Side-chain replacements in a minibinder against a Planctomycetia metallopeptidase

The target is a metallopeptidase family protein from Planctomycetia.

Target sequence: MVIRSWPRSTRELSSMNSELRNHFDTELDAVLAALPEAVHQILDQVPLYVEDYPSLGLMKQLQILHRSHLCGLYTGIPLTEKSVTHSGILSDAIQIFREGIIAQTISVAGNLTRDELRNQIRITILHELGHFHGLSEDDLQALGYG

Starting binder sequence: MLILFDDREEWQEAIDYAEEQGVPFRYYALDEPGSYEYAVETDDEDLEAEFRRARPEFLARQRRAGRYPRR

Here is the predicted structure of the unmutated complex.
Amino acid sequence: MVIRSWPRSTRELSSMNSELRNHFDTELDAVLAALPEAVHQILDQVPLYVEDYPSLGLMKQLQILHRSHLCGLYTGIPLTEKSVTHSGILSDAIQIFREGIIAQTISVAGNLTRDELRNQIRITILHELGHFHGLSEDDLQALGYG
Amino acid sequence: MLILFDDREEWQEAIDYAEEQGVPFRYYALDEPGSYEYAVETDDEDLEAEFRRARPEFLARQRRAGRYPRR
Repeated sequence: MVIRSWPRSTRELSSMNSELRNHFDTELDAVLAALPEAVHQILDQVPLYVEDYPSLGLMKQLQILHRSHLCGLYTGIPLTEKSVTHSGILSDAIQIFREGIIAQTISVAGNLTRDELRNQIRITILHELGHFHGLSEDDLQALGYG
Repeated sequence: MLILFDDREEWQEAIDYAEEQGVPFRYYALDEPGSYEYAVETDDEDLEAEFRRARPEFLARQRRAGRYPRR
């Protein structure tokens, strides 16, 4: 299912290792399953997309020098565009990037451990959620995300 | 054109101003190891000129972040 048309680039010619992607997605599923219901209600309003790494177009647009440097991205648009969506579905979106989070995990833990990978996925999602409607880290902790 | 901020409140002010002007724009928060950066993207030259005029430190911040194009 093609949900959104984020700019696609030639990066699809150099795809990420599929076993590594599947490992990440298994751990992502575990993180999502552990999130409190209140956090899931927020995610219903701000869709979460998962990509291997940002496209070349996005890297140029956002002036990112290395595809593994971006762990997450919150994108918003003006309120006039937000009001066109039905049922309060917002046009804002969260992206997380498998390679960036894996690189961060290895940087912190020295290798790709399951527990640190889950921690880095959670931290990245929390940071991006903190930008939705100005939620603070304290607000997210009050919702039981911690 | 990408306008970078290292202060969330300044970024919010830029968003509010751009909305008031009714110009097309997008805004971003970029999560990178050890840092957060904020951005507004627009093709509107008047918006960029306003930020340049009102904020003399603007370009210095872009260059310190190391992300501004340096052709």

All structures and binding effects described here are computed predictions, and none has been measured.

The first mutant is Y28L+A29Q. Binder Y28 hydrogen-bonds to target Q61 and rests against L62, L73 and T75, while binder A29 pairs its backbone with target Y74 and touches H131. The change is predicted to be deleterious, and the starting design remains the running best. No reliable bound arrangement emerges, so lost packing at 28 and crowding at 29 are only possibilities.

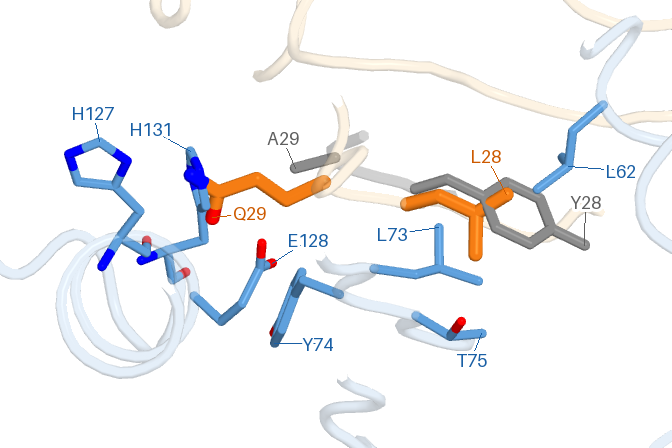
Y28L+A29Q overlaid on the earlier pose near target L62, Y74 and H131, with old side chains gray, new ones orange and target residues blue. Throughout, dashed lines are the polar contacts of just the one model drawn; the text follows the consensus of the predictions, so the two can differ.

In E32L+Y36F, the original glutamate lies against target H69 and L70, and the tyrosine against target H127. The modelled interaction gets much stronger, making this the running best. Both new residues keep the same partners. Leucine plausibly suits target L70 better than a charged group does, although this mutant alone cannot separate the replacements.

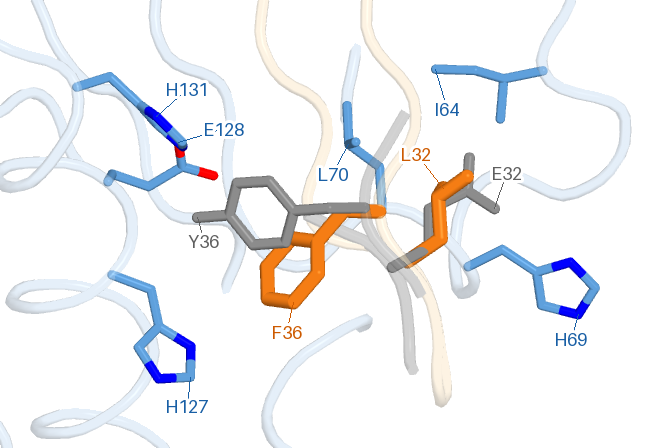
E32L+Y36F beside target H69, L70 and H127.

F25H alters a binder loop residue resting on target P78. It is predicted to be neutral and is not kept. Histidine also covers the proline, suggesting that either ring serves.

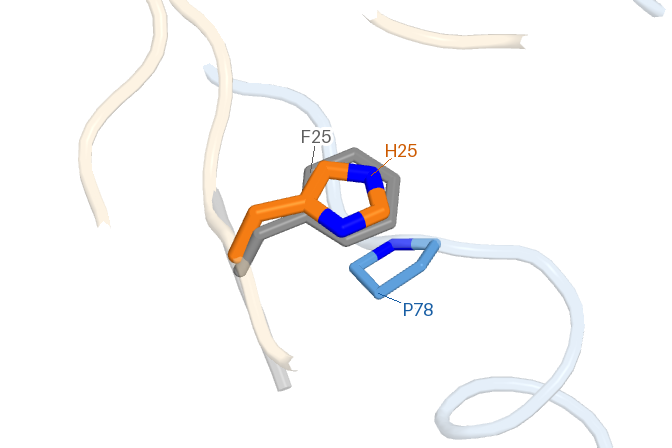
F25H beside target P78.

Y27R replaces a strand tyrosine that pairs its backbone with target G76 and packs against G76 and I77. The modelled interaction gets weaker. Arginine gains a salt bridge to target D92 and hydrogen bonds to Y74 and H133, but leaves I77, and binder E19 loses target P78 and L79. The new polar contacts apparently cannot repay the lost grip on that loop.

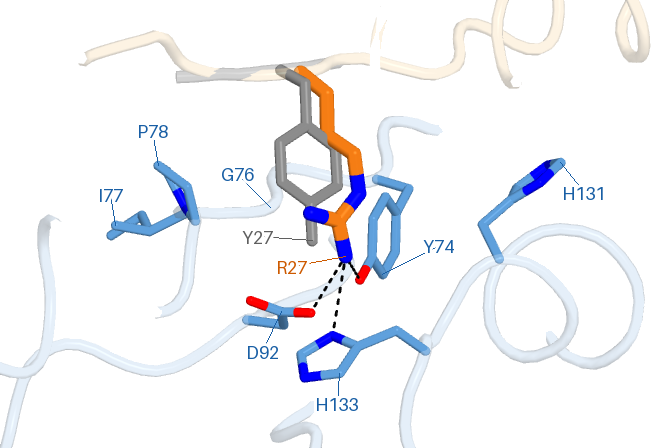
Y27R among target Y74, G76, D92 and H133.

Y27I exchanges the same tyrosine, beside target G76 and I77, for a branched aliphatic residue. This is predicted to be strongly deleterious. Isoleucine keeps the backbone pairing but touches target Y74 instead of I77, while binder E19 and R26 lose target L79 and E81, respectively. Hydrophobicity alone seems insufficient here.

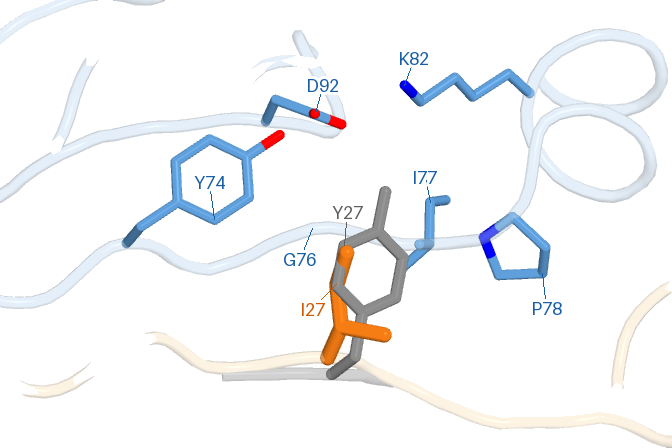
Y27I near target Y74, G76 and I77.

P33L changes a binder loop proline that touches target H69. It is predicted to be beneficial and joins the running best. Leucine forms a backbone hydrogen bond with target H69 and reaches A103 and Q104 on a target helix. Unlike proline, it has a backbone NH to donate, which probably helps alongside the added packing.

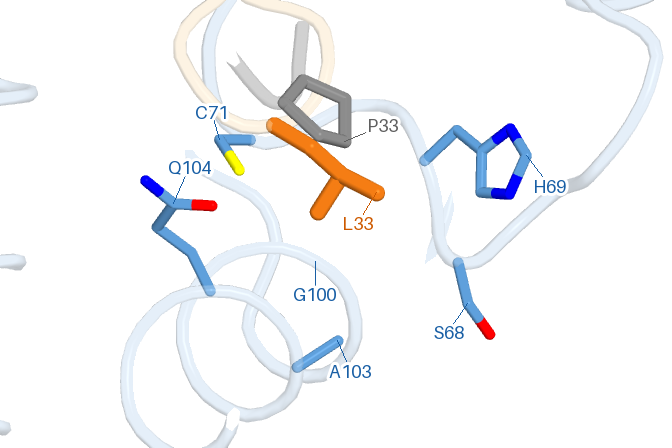
P33L near target H69, A103 and Q104.

D31F replaces a strand aspartate that packs and pairs its backbone with target C71 and G72, close to the like charge of target E128. The modelled interaction gets much weaker. Phenylalanine retains the pairing and reaches target T124, but packing on G72 goes, as does the hydrogen bond from binder R8 to target H131. Its bulk may outweigh any relief of charge repulsion.

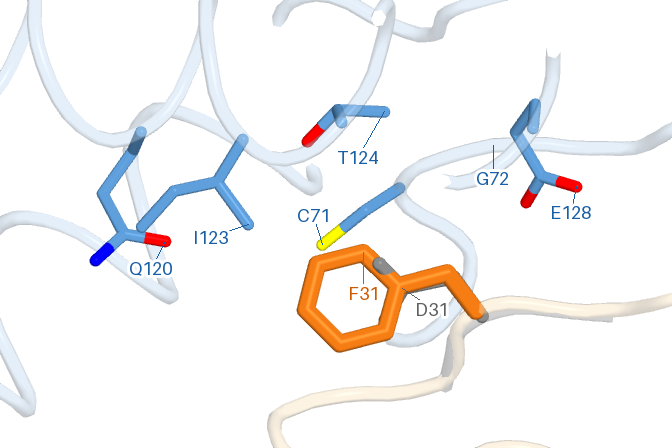
D31F near target C71, G72, T124 and E128.

Next comes F25L+R26N+D31S+F36Q. Binder F25 touches target P78, binder R26 meets target I77 and forms a salt bridge with E81, binder D31 lies on target C71 and G72, and binder F36 on target H127. The combination is predicted to be deleterious. Serine hydrogen-bonds to target E128, but the other new residues only graze the target. Lost packing and the missing salt bridge are plausible causes, with no single replacement identifiable as responsible.

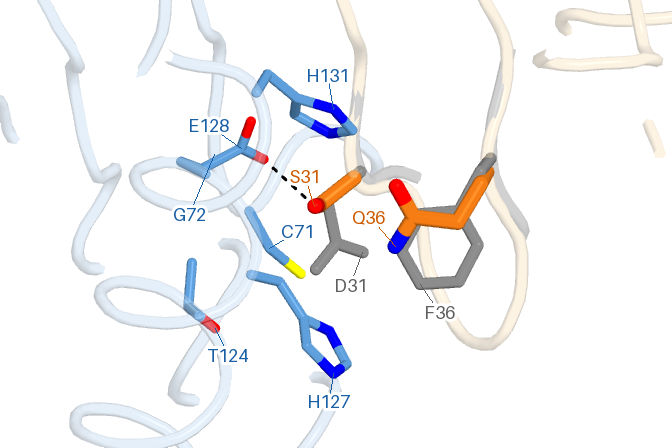
D31S and F36Q near target G72, H127 and E128.

F36Y restores a hydroxyl to the binder ring lying against target H127. The modelled interaction is essentially unchanged, so the running best keeps phenylalanine. Tyrosine makes the same contact, which suggests that E32L supplied most of the earlier gain from E32L+Y36F.

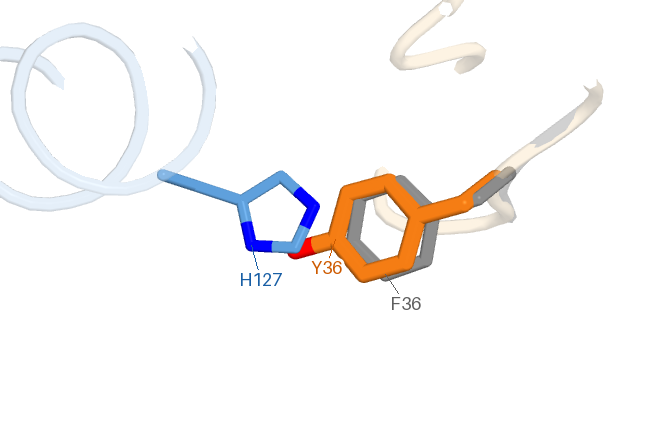
F36Y beside target H127.

R8Q+R26L+Y27D+F36H alters several patches. Binder R8 hydrogen-bonds to target H131, binder R26 meets target I77 and E81, and binder F36 touches target H127. Binder Y27, on target G76 and I77, also hydrogen-bonds to target K82 and the I77 backbone in the running best. The set is predicted to be strongly deleterious. The binder cannot be placed with confidence, though losing Y27 is a reasonable suspect given its single replacements.

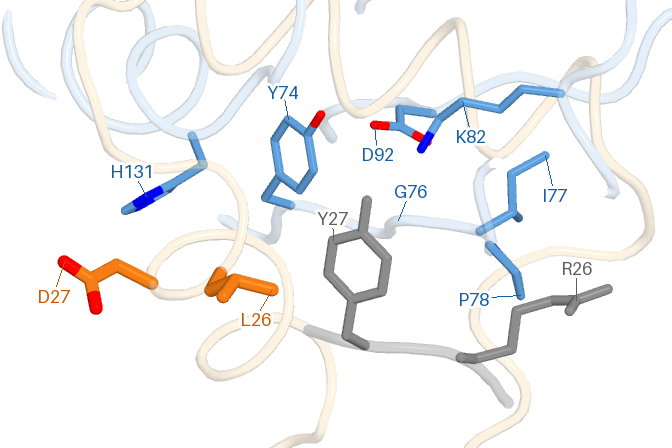
Y27D and R26L overlaid on the earlier pose near target I77, K82 and D92.

In R8L+F25Y, the outgoing helix arginine packs against and hydrogen-bonds to target H131, and the phenylalanine covers target P78. The modelled interaction gets weaker. Both packing contacts survive, but the hydrogen bond disappears and binder E19 leaves target P78 and L79. Either loss could contribute.

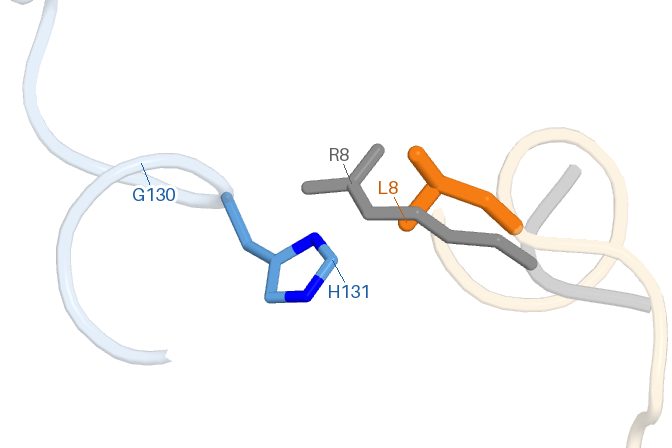
R8L near target G130 and H131.

E57R reverses a charge on the binder's second helix, at a position without persistent target contact. It is predicted to be neutral and is not carried forward. Arginine finds no steady partner either, which probably explains the indifference.

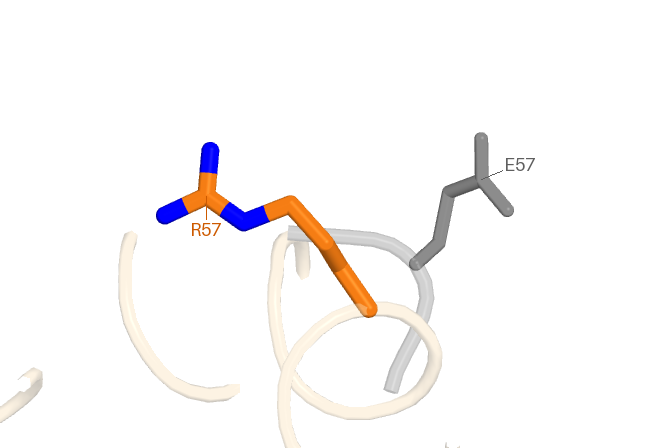
E57R, with no target residue near enough to draw.

D31G removes the side chain lying on target C71 and G72 near E128. This is predicted to be deleterious. Glycine preserves the backbone pairing and adds a backbone hydrogen bond to target E128, but loses the packing. Together with D31F, this suggests that the site prefers a compact side chain, even a negatively charged one.

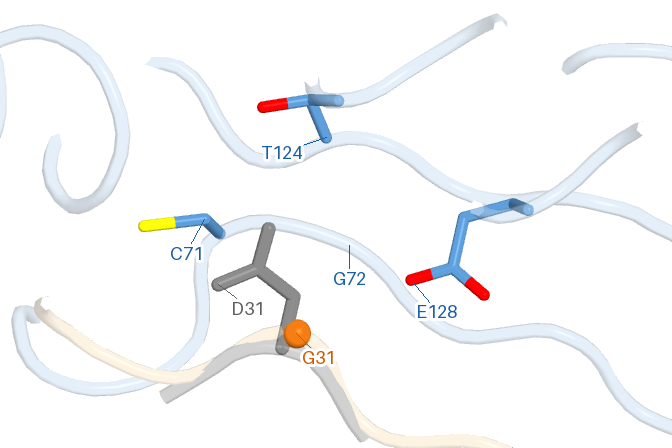
D31G near target C71, G72 and E128.

A29L enlarges the strand alanine that pairs with target Y74 and touches H131. The modelled interaction gets much weaker. Leucine retains both contacts, but binder R8 loses its hydrogen bond to target H131, and binder E19 its bond to target L79. The larger residue probably crowds the site and shifts the binder.

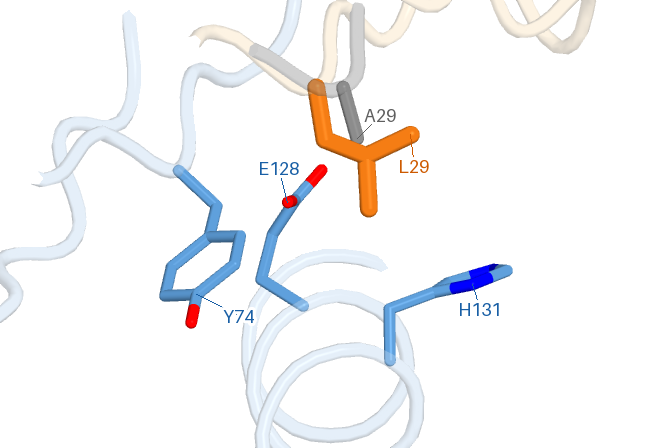
A29L near target Y74, E128 and H131.

Consider L4E+Y27A+Y28F+L33E. Binder L4 grazes target Q63, the two tyrosines pack along the target strand and loop with hydrogen bonds to K82 and Q61, and binder L33 touches target H69, A103 and Q104. The mutant is predicted to be strongly deleterious. Binder E4 remains marginal, and A27 keeps only its backbone pairing. Binder F28 loses the bond to target Q61, and binder E33 hydrogen-bonds to target H69 but leaves the helix. These losses may well add up.

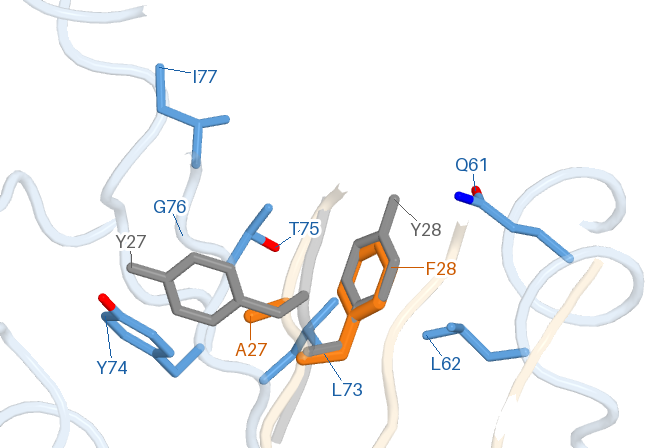
Y27A and Y28F near target Q61, L73, G76 and I77.

In E19I+D31M+G34Y+E41H, the original residues meet, in order, target P78 and L79, target C71 and G72, target Q104 (only faintly) and target Q61. The modelled interaction gets far weaker. No dependable complex is obtained, so contacts cannot explain the result, though added bulk at 31 recalls D31F.

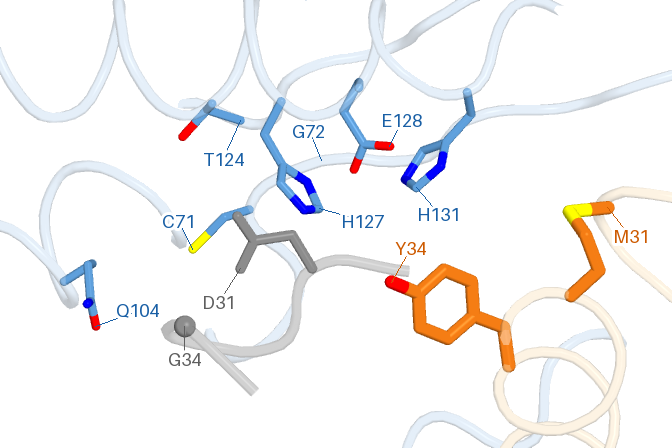
D31M and G34Y overlaid on the earlier pose near target C71, Q104 and E128.

Y27S puts a small hydroxyl-bearing residue in place of the tyrosine contacting target G76, I77 and K82. It is predicted to be strongly deleterious, leaving the binder's placement uncertain. A hydroxyl presumably achieves little here without the ring's reach and surface.

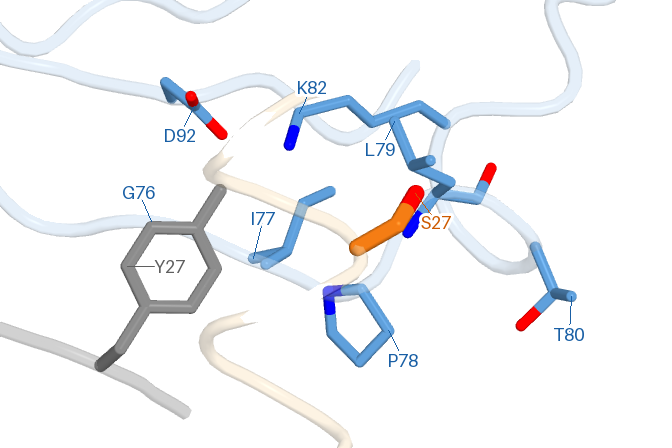
Y27S overlaid on the earlier pose near target G76, I77 and K82.

E41K reverses the charge of a residue on the binder's third strand that touches and hydrogen-bonds to target Q61. The modelled interaction gets much weaker. Lysine still touches Q61 but makes no hydrogen bond, and binder E19 loses target L79. The glutamine may need an acceptor here, which lysine's side chain cannot supply.

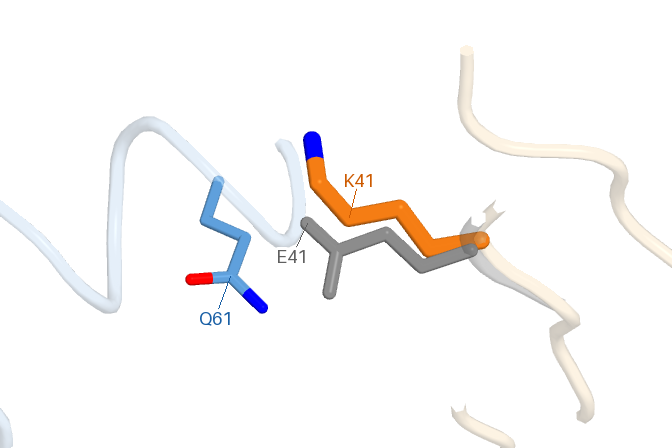
E41K beside target Q61.

In L32I+F36Y+E50V+F51L, binder L32 starts against target H69 and L70, and binder F36 against target H127, while E50 and F51 on the binder's second helix have no lasting target contact. The combination is predicted to be beneficial and becomes the running best. The partners are unchanged, so contacts do not explain the gain. Since F36Y alone is neutral, a subtler fit at 32 or an effect within the binder's helix is possible.

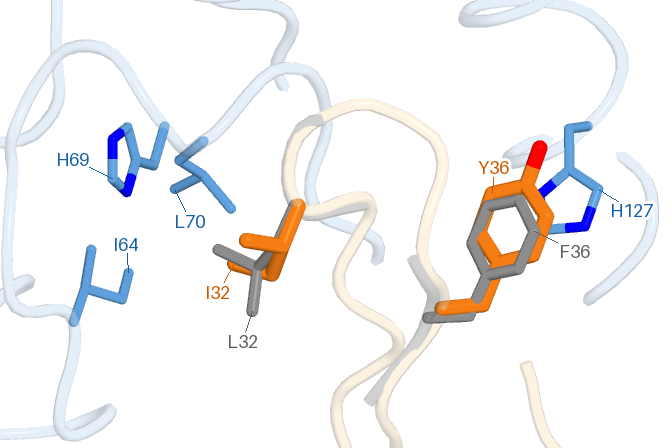
L32I and F36Y near target H69, L70 and H127.

The overall best design differs from the start by E32I+P33L+E50V+F51L, with position 36 back to tyrosine. Its modelled interaction is much stronger than that of the starting design, and its interface is predicted with confidence.

Final binder sequence: MLILFDDREEWQEAIDYAEEQGVPFRYYALDILGSYEYAVETDDEDLEAVLRRARPEFLARQRRAGRYPRR

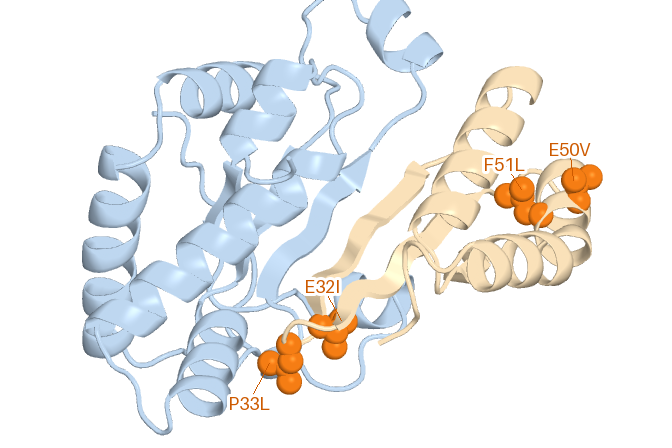
The whole final complex, with the target pale blue, the binder pale orange and side chains that differ from the start as orange spheres.

The predictions favor a binder whose residues 27 to 33 pair their backbone with target H69, C71, G72, Y74 and G76. Along this stretch they favor tyrosine at 27 for the loop around target I77, alanine at 29 beside target H131, and a compact aspartate at 31 on target C71 and G72. Position 32 suits leucine or isoleucine against target H69 and L70, and position 33 suits leucine, which offers a backbone hydrogen bond and reaches target Q104. Binder Y28 and L30 cover the hydrophobic patch at target L62 and L73, though neither is tested alone.

Around that core, the favored design keeps a hydrogen-bond acceptor at 41 for target Q61, and rings at 25 and 36, with some latitude, for target P78 and H127. It also retains binder R8, E19 and R26 for target H131, L79 and E81, respectively, on less direct evidence. The predictions argue against replacing Y27, adding bulk at 29 or 31, removing the side chain at 31, or placing lysine at 41. They also caution against new contacts gained at the expense of the target's I77 to K82 loop.